# Exploring a nanobody interface with a bacterial plasmid stabilization protein

The surface covered by this nanobody is a mostly helical patch, with a small contribution from a strand, on a bacterial plasmid stabilization protein. Aromatic, aliphatic, polar and charged side chains all lie within it.

Target sequence: MVEIIYKPSFIDKYNGLEKDLQAEVLEKIELFKNPRNHRHLKVHKLHGRLRGRYSFSINYKYRIVFSYISKNQVRLLSIGDHDVYK

Starting nanobody sequence: QVQLQESGGGLVQAGGSLRLSCAASGSDFSNYLWTWYRQAPGKQREWVATMFPSGRKNYASSVEGRFTLSRDNAKNTVYLQMNSLKPEDTAVYYCNLFNIIGSYWGQGTQVTVSS

Predicted structure:
């Protein structure tokens, strides 16, 4: 199981989301804790400005950006649509 | 602060049924994960079932088909209907509410299944 650390900025972003999106975020984070779901969540490495970071899908529009602290520990950094890559 | 009241535990014969309740107050709980855990004497706490904000439900394999989650949003209450109870279901059952900001626990309710 993957341990999750939440940056304060991630928590602030989450609190600003509409209620239905908040619910999707919680569901996908819970799935993400089990590495067997990572392919389904489309976990992948990012390039360019976000080099060294990763993302996984919330829904067709939104993703979470994260980084590994260790093999089994991640820090969630941001939530956004395609602009999250800026 | 969220306050949780668990109820519905008791003594029941094997094959019987109980309905546990987890009633919450103090906030809007539509965006929380509602999870039941149980702990038998001398054992580690075991995950039983989770109700997601969407209404999706996940169950441990040991209880799937016998236990059912439901929710009454007007009462801010989640229920665990436990059917076909077995002696191995004997434990203290705990309710947990979680969103990424907070985690809240009830005091637990004892379920005892006699053979």
């Amino acid at each position: 199981m993957v341990e999750i650390i939440y940056k304060p900025s991630f928590i602030d972003k989450y609190n600003g989301l509409e209620k239905d999106l908040q619910a999707e975020v919680l569901e996908k984070i819970e799935l993400f804790k089990n590495p067997r779901n990572h392919r389904h969540l489309k976990v992948h490495k990012l390039h360019g400005r976000l080099r060294g970071r990763y993302s996984f899908s919330i829904n067709y529009k939104y993703r979470i950006v994260f980084s590994y602290i260790s093999k089994n520990q991640v820090r969630l950094l941001s939530i956004g649509d395609h602009d999250v890559y800026k | 602060q969220v306050q949780l009241q668990e109820s519905g535990g008791g003594l029941v014969q094997a094959g019987g049924s109980l309905r546990l309740s987890c009633a919450a107050s103090g906030s809007d709980f539509s965006n929380y994960l509602w999870t039941w855990y149980r702990q038998a004497p001398g054992k580690q706490r075991e995950w039983v079932a989770t109700m997601f904000p969407s209404g999706r439900k996940n169950y441990a394999s040991s209880v799937e088909g016998r236990f059912t989650l439901s929710r009454d949003n007007a009462k801010n209450t989640v229920y665990l209907q436990m059917n076909s109870l077995k002696p191995e279901d004997t434990a203290v059952y705990y309710c947990n509410l979680f969103n990424i900001i907070g985690s809240y626990w009830g005091q637990g309710t004892q379920v005892t299944v006699s053979s």

Each effect reflects how a prediction model rates the interface, so structures and outcomes alike are computed, not measured. Every design is made from and compared with the best one so far, called the baseline.

Numbering runs sequentially along each chain and follows no antibody scheme. Target residues are always labelled as such, and all others belong to the nanobody, whose binding loops are CDR1, CDR2 and CDR3.

## D28P+I100L

What happens when CDR1 trades an aspartate for proline and CDR3 an isoleucine for leucine? The modelled interface improves greatly.

The starting nanobody cannot be placed reliably on the target. Now L100 nestles against target Y6, I11, Y14 and L26, a nonpolar cluster well suited to leucine, while P28 only grazes target K19. The contacts point toward L100, but neither mutation is tested alone. Both enter the baseline.

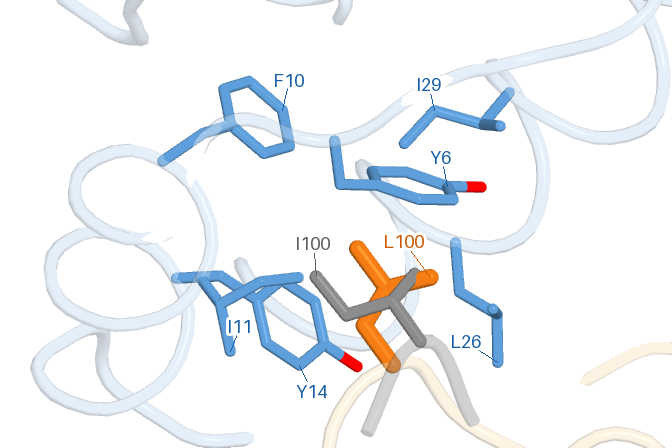
I100L beside target Y6, I11, Y14 and L26, with the old side chain gray, the new one orange and target residues blue. Each close-up shows one of several predicted models, with close polar atoms joined by dashes; the discussion ignores those that don't recur across predictions.

## Y32W+R56Y

How does the nanobody fare with a larger ring in CDR1 and tyrosine replacing a CDR2 arginine? The predicted effect is negative, so the baseline stands.

Position 32 brushes target L26 with either ring. R56 has a salt bridge to target E27, which neutral Y56 hardly reaches, and N31 also loses its hydrogen bond to target Q22. Giving up these polar contacts with nothing in return is a plausible cause.

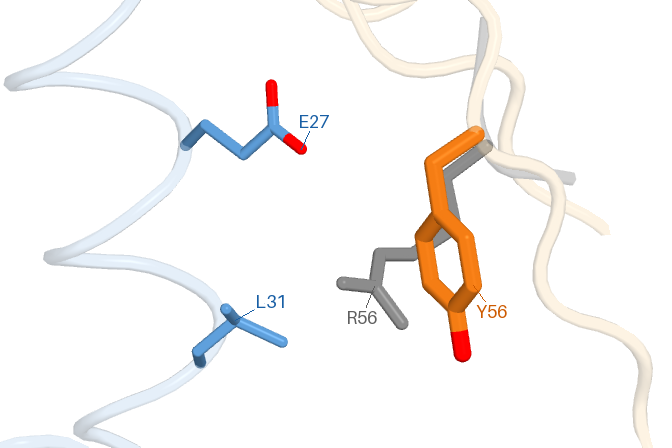
R56Y with target E27 and L31.

## N31L+Y32W

What if the same tryptophan comes with leucine at neighbouring position 31? This pair is predicted to boost binding, and both mutations are carried forward.

N31 hydrogen-bonds to target Q22 and rests against target Q22 and A23, whereas the nanobody's new L31 lies against target K19 and A23. Alanine and the hydrocarbon stem of lysine can both accommodate a nonpolar partner. F52 and R56 also gain contact with target L31. W32 remains peripheral, though an indirect contribution is possible.

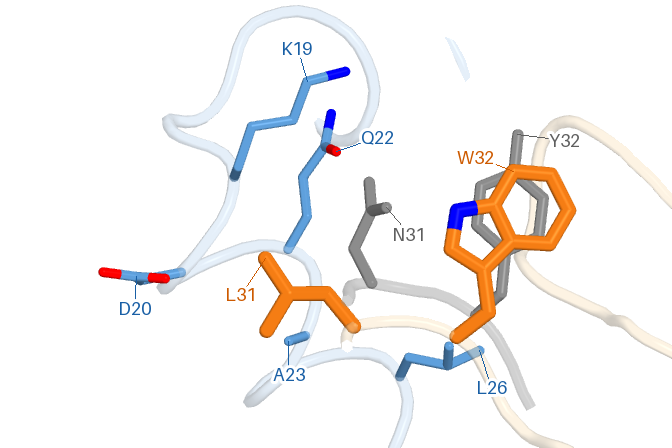
N31L+Y32W near target K19, Q22, A23 and L26.

## L33F+I101V

Suppose a CDR1 side chain grows while one in CDR3 shrinks: what follows? The modelled interface deteriorates sharply, and the pair is dropped.

In the baseline, L33 sits against target L26 and E30, and I101 against target Y14 and N15. The variant has no reliable placement, so its contacts cannot distinguish crowding at 33 from lost packing at 101.

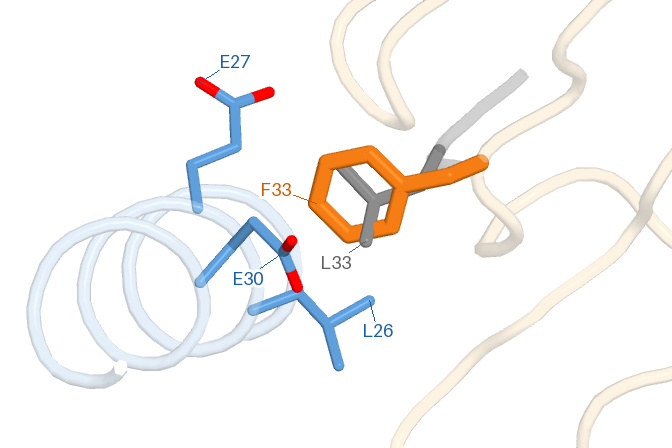
L33F beside target L26, E27 and E30.

## L31F+S54T

What comes of a ring at nanobody position 31 and an extra methyl group at 54 in CDR2? The predicted effect is strongly negative, and neither is kept.

F31 retains target K19 but loses target A23. S54 makes both a backbone and a side-chain hydrogen bond with target E27; T54 lacks the backbone bond, although it packs against target A23 and E27. F52 also leaves target L31, and P53 leaves target E27.

These losses apparently outweigh a restored salt bridge from R56 to target E27 and a new contact between L100 and target I29.

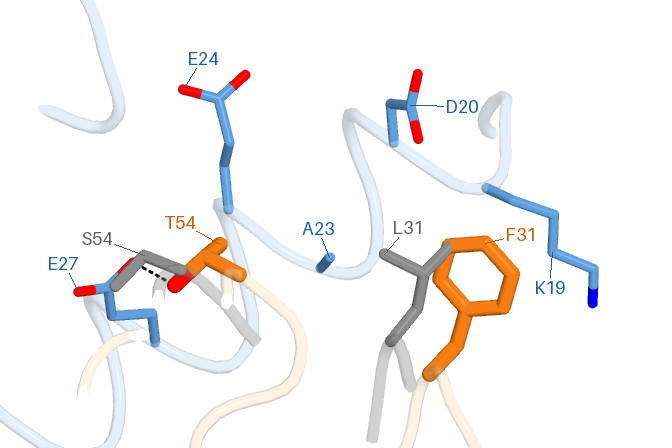
L31F+S54T with target K19, A23 and E27.

## F52W+R56Y

How does CDR2 respond to tryptophan at 52 together with tyrosine at 56? The combination is predicted to diminish binding greatly, leaving the baseline in place.

F52 lies across target E27, E30 and L31, and R56 leans on that same target leucine. With both replaced, no dependable binding arrangement emerges. The larger ring may fit poorly, but this design cannot apportion the blame.

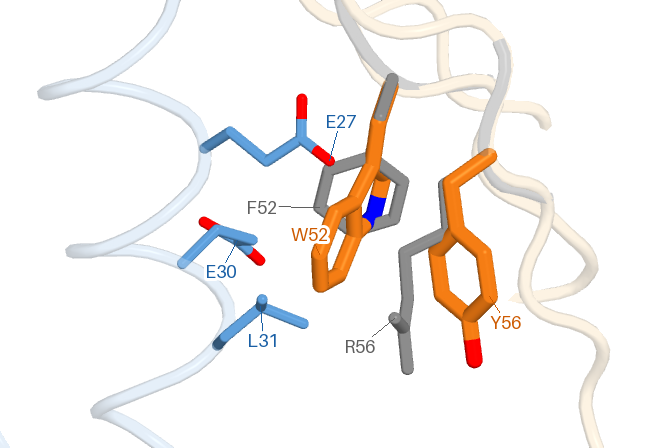
F52W+R56Y laid onto the earlier design's pose, beside target E27, E30 and L31.

## L33F+L100I

Where does phenylalanine at 33 lead when position 100 returns to isoleucine? The modelled interface deteriorates markedly, so both leucines stay.

F33 adds target E27 to the contacts L33 makes with target L26 and E30. I100 holds target Y6, Y14 and L26 but loses target I11. New contacts appear in all three loops, yet F52 separates from target E30 and L31, and R56 from target L31. Extra packing in one place may come at the expense of more useful packing in another.

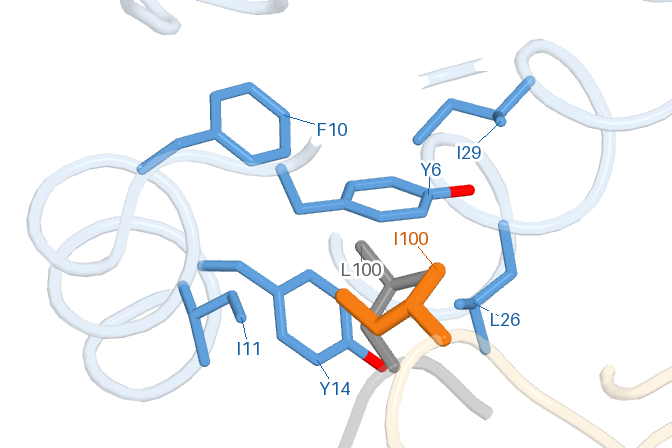
L100I among target Y6, I11, Y14 and L26.

## F52W+S54G

What results from pairing tryptophan at 52 with glycine at 54? The predicted effect is negative and large, and the baseline is unchanged.

The mutations replace both the ring that spans target E27, E30 and L31 and the serine that hydrogen-bonds to target E27. Glycine has no hydroxyl and makes a loop more flexible, which could matter, but the variant's position is too uncertain to show new contacts.

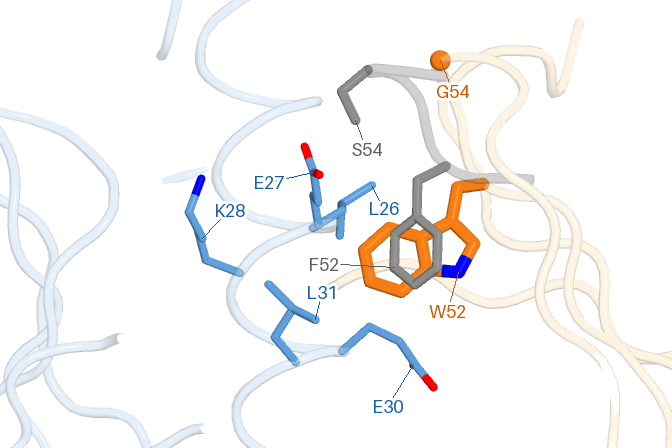
F52W+S54G near target E27, E30 and L31.

## L100F+I101V

What if bulk shifts within CDR3, with more at 100 and less at 101? This is predicted to diminish binding severely, and the design is set aside.

Baseline L100 fits against target Y6, I11, Y14 and L26, with I101 alongside on target Y14 and N15. The variant finds no convincing placement. Since both replacements are still hydrophobic, shape probably matters here as well as nonpolar character.

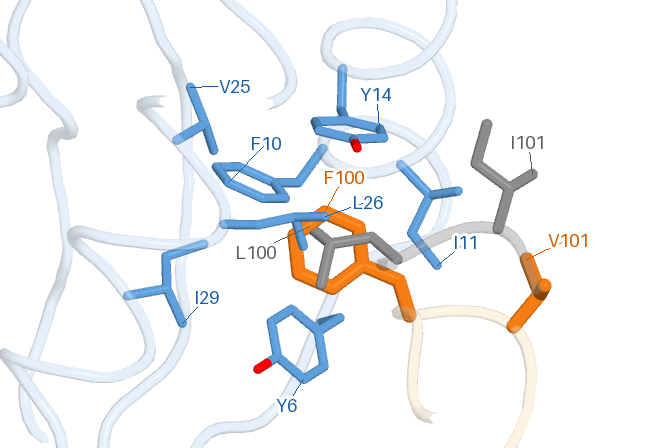
L100F+I101V among target Y6, I11, Y14 and L26.

## F98R

What does exchanging a CDR3 phenylalanine for positively charged arginine do? The modelled interface improves, and R98 joins the baseline.

F98 rests on target L26, whereas R98 forms a salt bridge with target E30. L100 also gains contact with target I29. The arginine comes near target K33, another positive charge, but the gains seem to outweigh any repulsion. Because this mutation is made alone, the effect can be assigned to it.

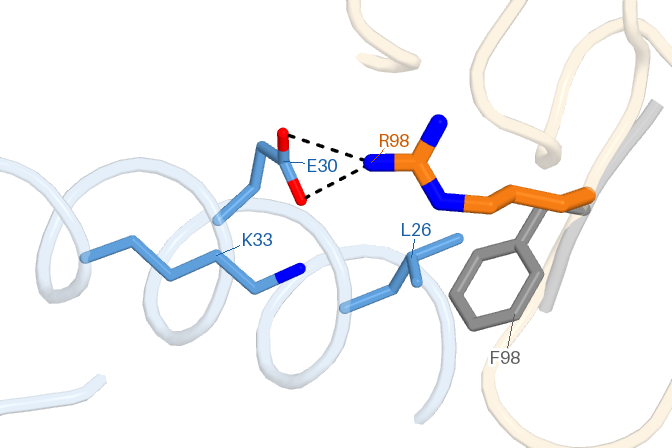
F98R with target L26, E30 and K33.

## W32Y+F52L

How do smaller side chains at 32 and 52 compare? They are predicted to diminish binding, so W32 and F52 remain.

Y32 skims target L26 just as tryptophan does, and L52 meets target E27, E30 and L31 just as phenylalanine does. Nanobody L31 loses target A23, while P53 gains target L26 and I101 gains target N15. These mixed changes do not clearly explain the result.

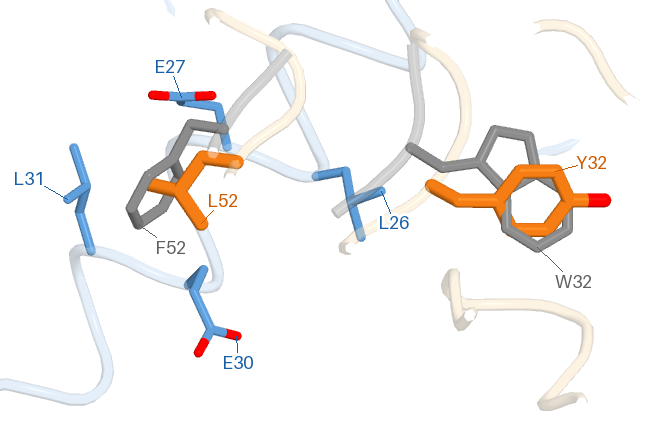
W32Y+F52L beside target L26, E27, E30 and L31.

## L33P+N99D

What is the effect of proline at 33 combined with aspartate at 99 in CDR3? The modelled interface deteriorates greatly, and neither is adopted.

L33 and N99 both contact target L26 in the baseline, with L33 also reaching target E30. The variant cannot be positioned with confidence. Proline may distort the backbone, and a negative charge may be unwelcome beside the target leucine, but the two possibilities are not separated.

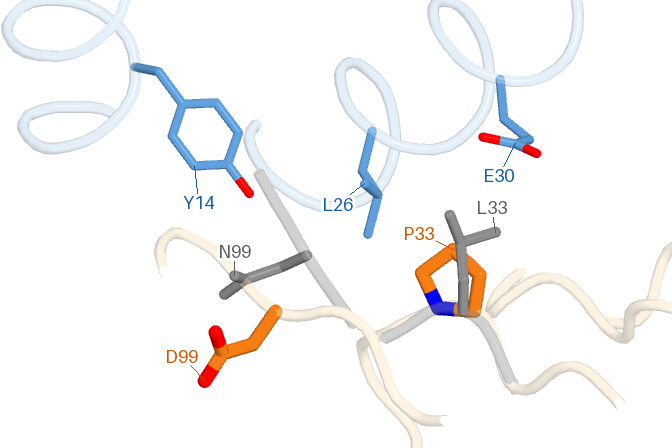
L33P+N99D overlaid on the earlier design's pose, with target Y14, L26 and E30.

## F52W

What does tryptophan at 52 do by itself? Its predicted effect is strongly negative, so phenylalanine is retained.

W52 still meets target E27 and E30 but loses target L31. Other contacts go too: P53 with target E27, R56 with target L31, and N99 with target L26. The larger ring seems to disturb the fit beyond its own site, and it may have contributed to the outcomes of both earlier pairs containing it.

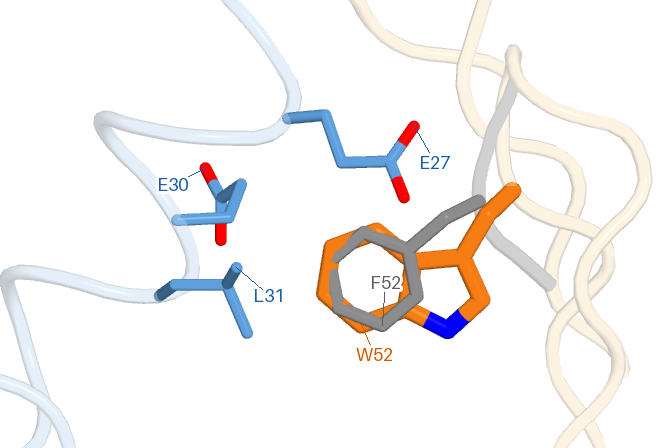
F52W next to target E27, E30 and L31.

## P53V

What happens when valine takes the place of the CDR2 proline? The mutation is predicted to diminish binding substantially and is discarded.

P53 contacts target A23 and E27, while V53 keeps only the alanine. S54 loses its backbone hydrogen bond to target E27, F52 loses target L31, and N99 loses target L26, although nanobody L31 gains target Q22. Proline restricts the backbone, so it may hold the loop in a shape that presents its neighbours to the target helix.

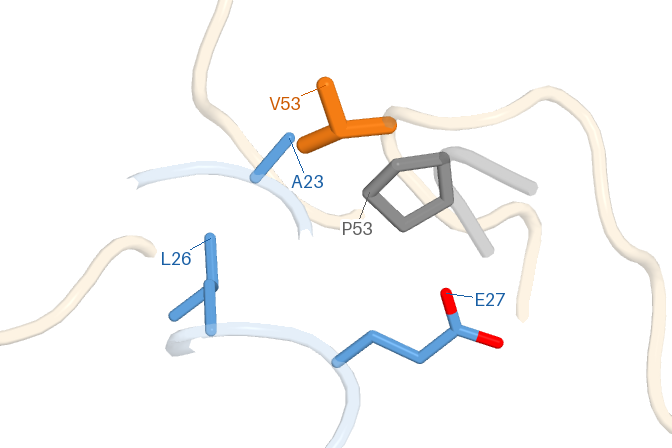
P53V with target A23, L26 and E27.

## P53F+R56K

How about an aromatic ring at 53, with lysine supplying the positive charge at 56? The modelled interface deteriorates steeply, and the baseline holds.

No trustworthy arrangement replaces the one in which P53 touches target A23 and E27 and R56 touches target L31. This is consistent with a shaping role for proline, though the lysine may also contribute.

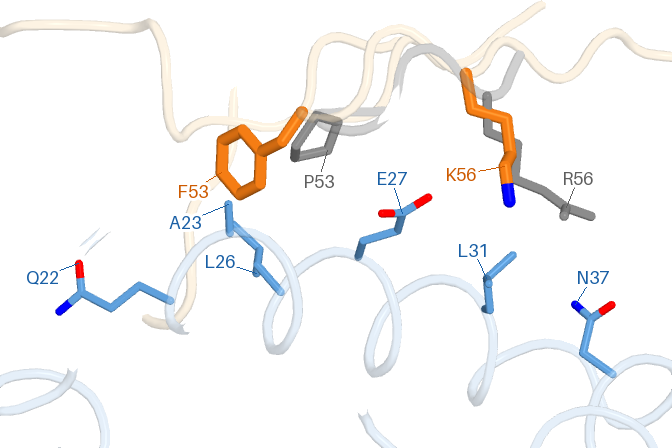
P53F+R56K near target A23, E27 and L31.

## R98K

Does it matter whether arginine or lysine occupies position 98? The predicted effect is about neutral, and the baseline keeps R98.

K98 makes the same salt bridge to target E30 and likewise lies near target K33. This suggests that a positive charge on a long side chain matters more than the particular group carrying it.

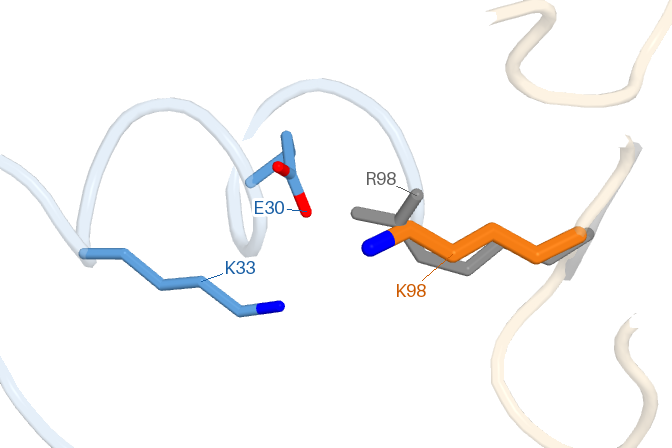
R98K beside target E30 and K33.

## F52K

What does lysine bring to position 52? It is predicted to diminish binding greatly, so F52 stays.

Phenylalanine contacts target E27 and E30, both acidic, along with target L31, yet the lysine variant has no credible placement. Glutamates have hydrocarbon stems as well as charged tips, and the ring probably uses those stems and the leucine as a nonpolar surface. Nearby acids do not automatically call for a base.

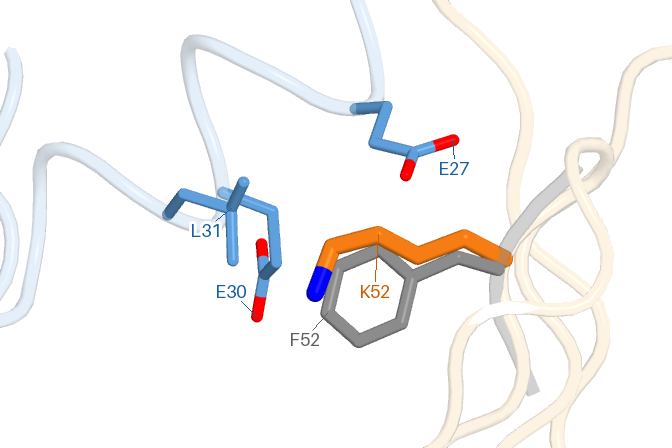
F52K superimposed on the earlier design's pose, with target E27, E30 and L31.

## L33I+I101F

What follows from isoleucine at 33 and phenylalanine at 101? The predicted effect is heavily negative, and the pair is left behind.

I33 preserves the contacts with target L26 and E30, and F101 reaches target I11 in addition to target Y14. However, N99 loses target L26 and L100 loses target I29. CDR3 may sit less snugly, although these modest shifts explain so large a change only in part.

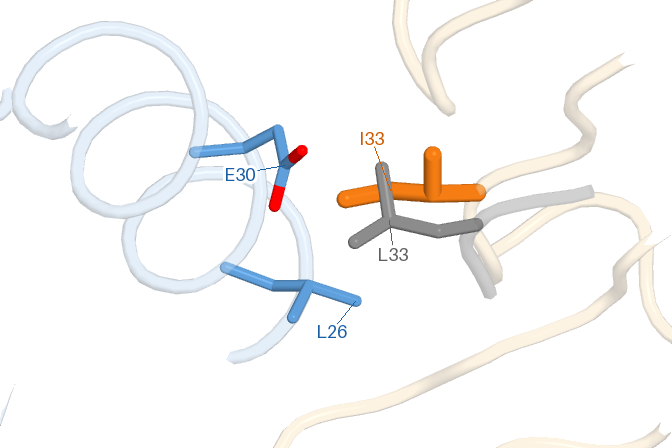
L33I against target L26 and E30.

## N99Q

What changes when the amide side chain at 99 grows by one carbon? The modelled interface is about as good as before, and N99 remains.

N99 lies against target L26, while Q99 packs against target Y14 and hydrogen-bonds to it. I101 gains target Y6, but L100 loses target L26 and I29. The gains and losses appear to cancel.

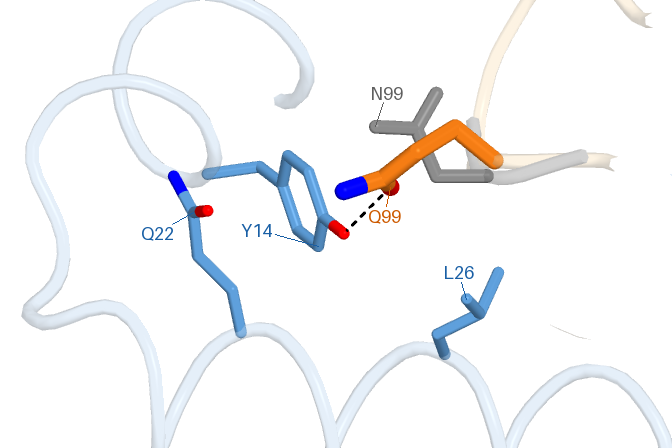
N99Q with target Y14, Q22 and L26.

## What this target wants from a binder

The best design overall carries D28P+N31L+Y32W+F98R+I100L. Its interface is confidently modelled and is predicted to be far better than that of the starting nanobody.

Final sequence: QVQLQESGGGLVQAGGSLRLSCAASGSPFSLWLWTWYRQAPGKQREWVATMFPSGRKNYASSVEGRFTLSRDNAKNTVYLQMNSLKPEDTAVYYCNLRNLIGSYWGQGTQVTVSS

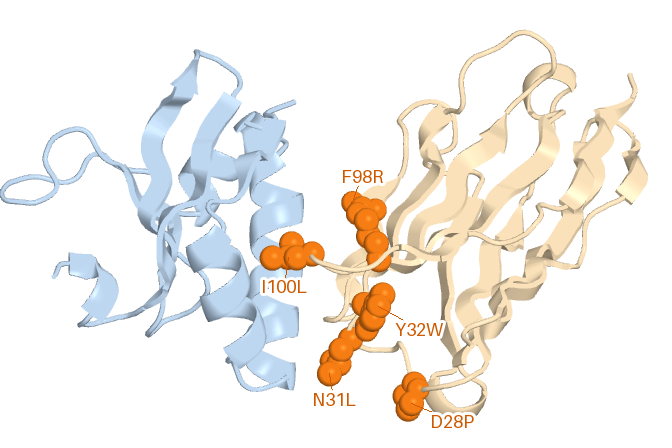
The whole final complex, with the target pale blue, the nanobody pale orange and side chains that differ from the start as orange spheres.

In CDR3, the predictions favor leucine at 100 against target Y6, Y14, L26 and I29, supported by isoleucine at 101 on target Y14. They also favor arginine or lysine at 98, opposite target E30, and accept either asparagine or glutamine at 99.

In CDR2, they favor phenylalanine at 52 across target E27, E30 and L31, proline at 53 against target A23 and E27, and serine at 54 hydrogen-bonding to target E27, with R56 resting on target L31. In CDR1, leucine at 31 covers target K19 and A23, and leucine at 33 covers target L26 and E30. Only positions 52, 53, 98 and 99 are tested alone, so the other preferences are less certain.

The predictions argue against tryptophan or lysine at 52 and against replacing P53. More tentatively, they disfavor tyrosine at 56 and phenylalanine in place of the aliphatic side chains at 31, 33, 100 and 101. Overall, they favor closely fitted nonpolar side chains along the target helices, with hydrogen bonds to target E27 and a positive partner for target E30.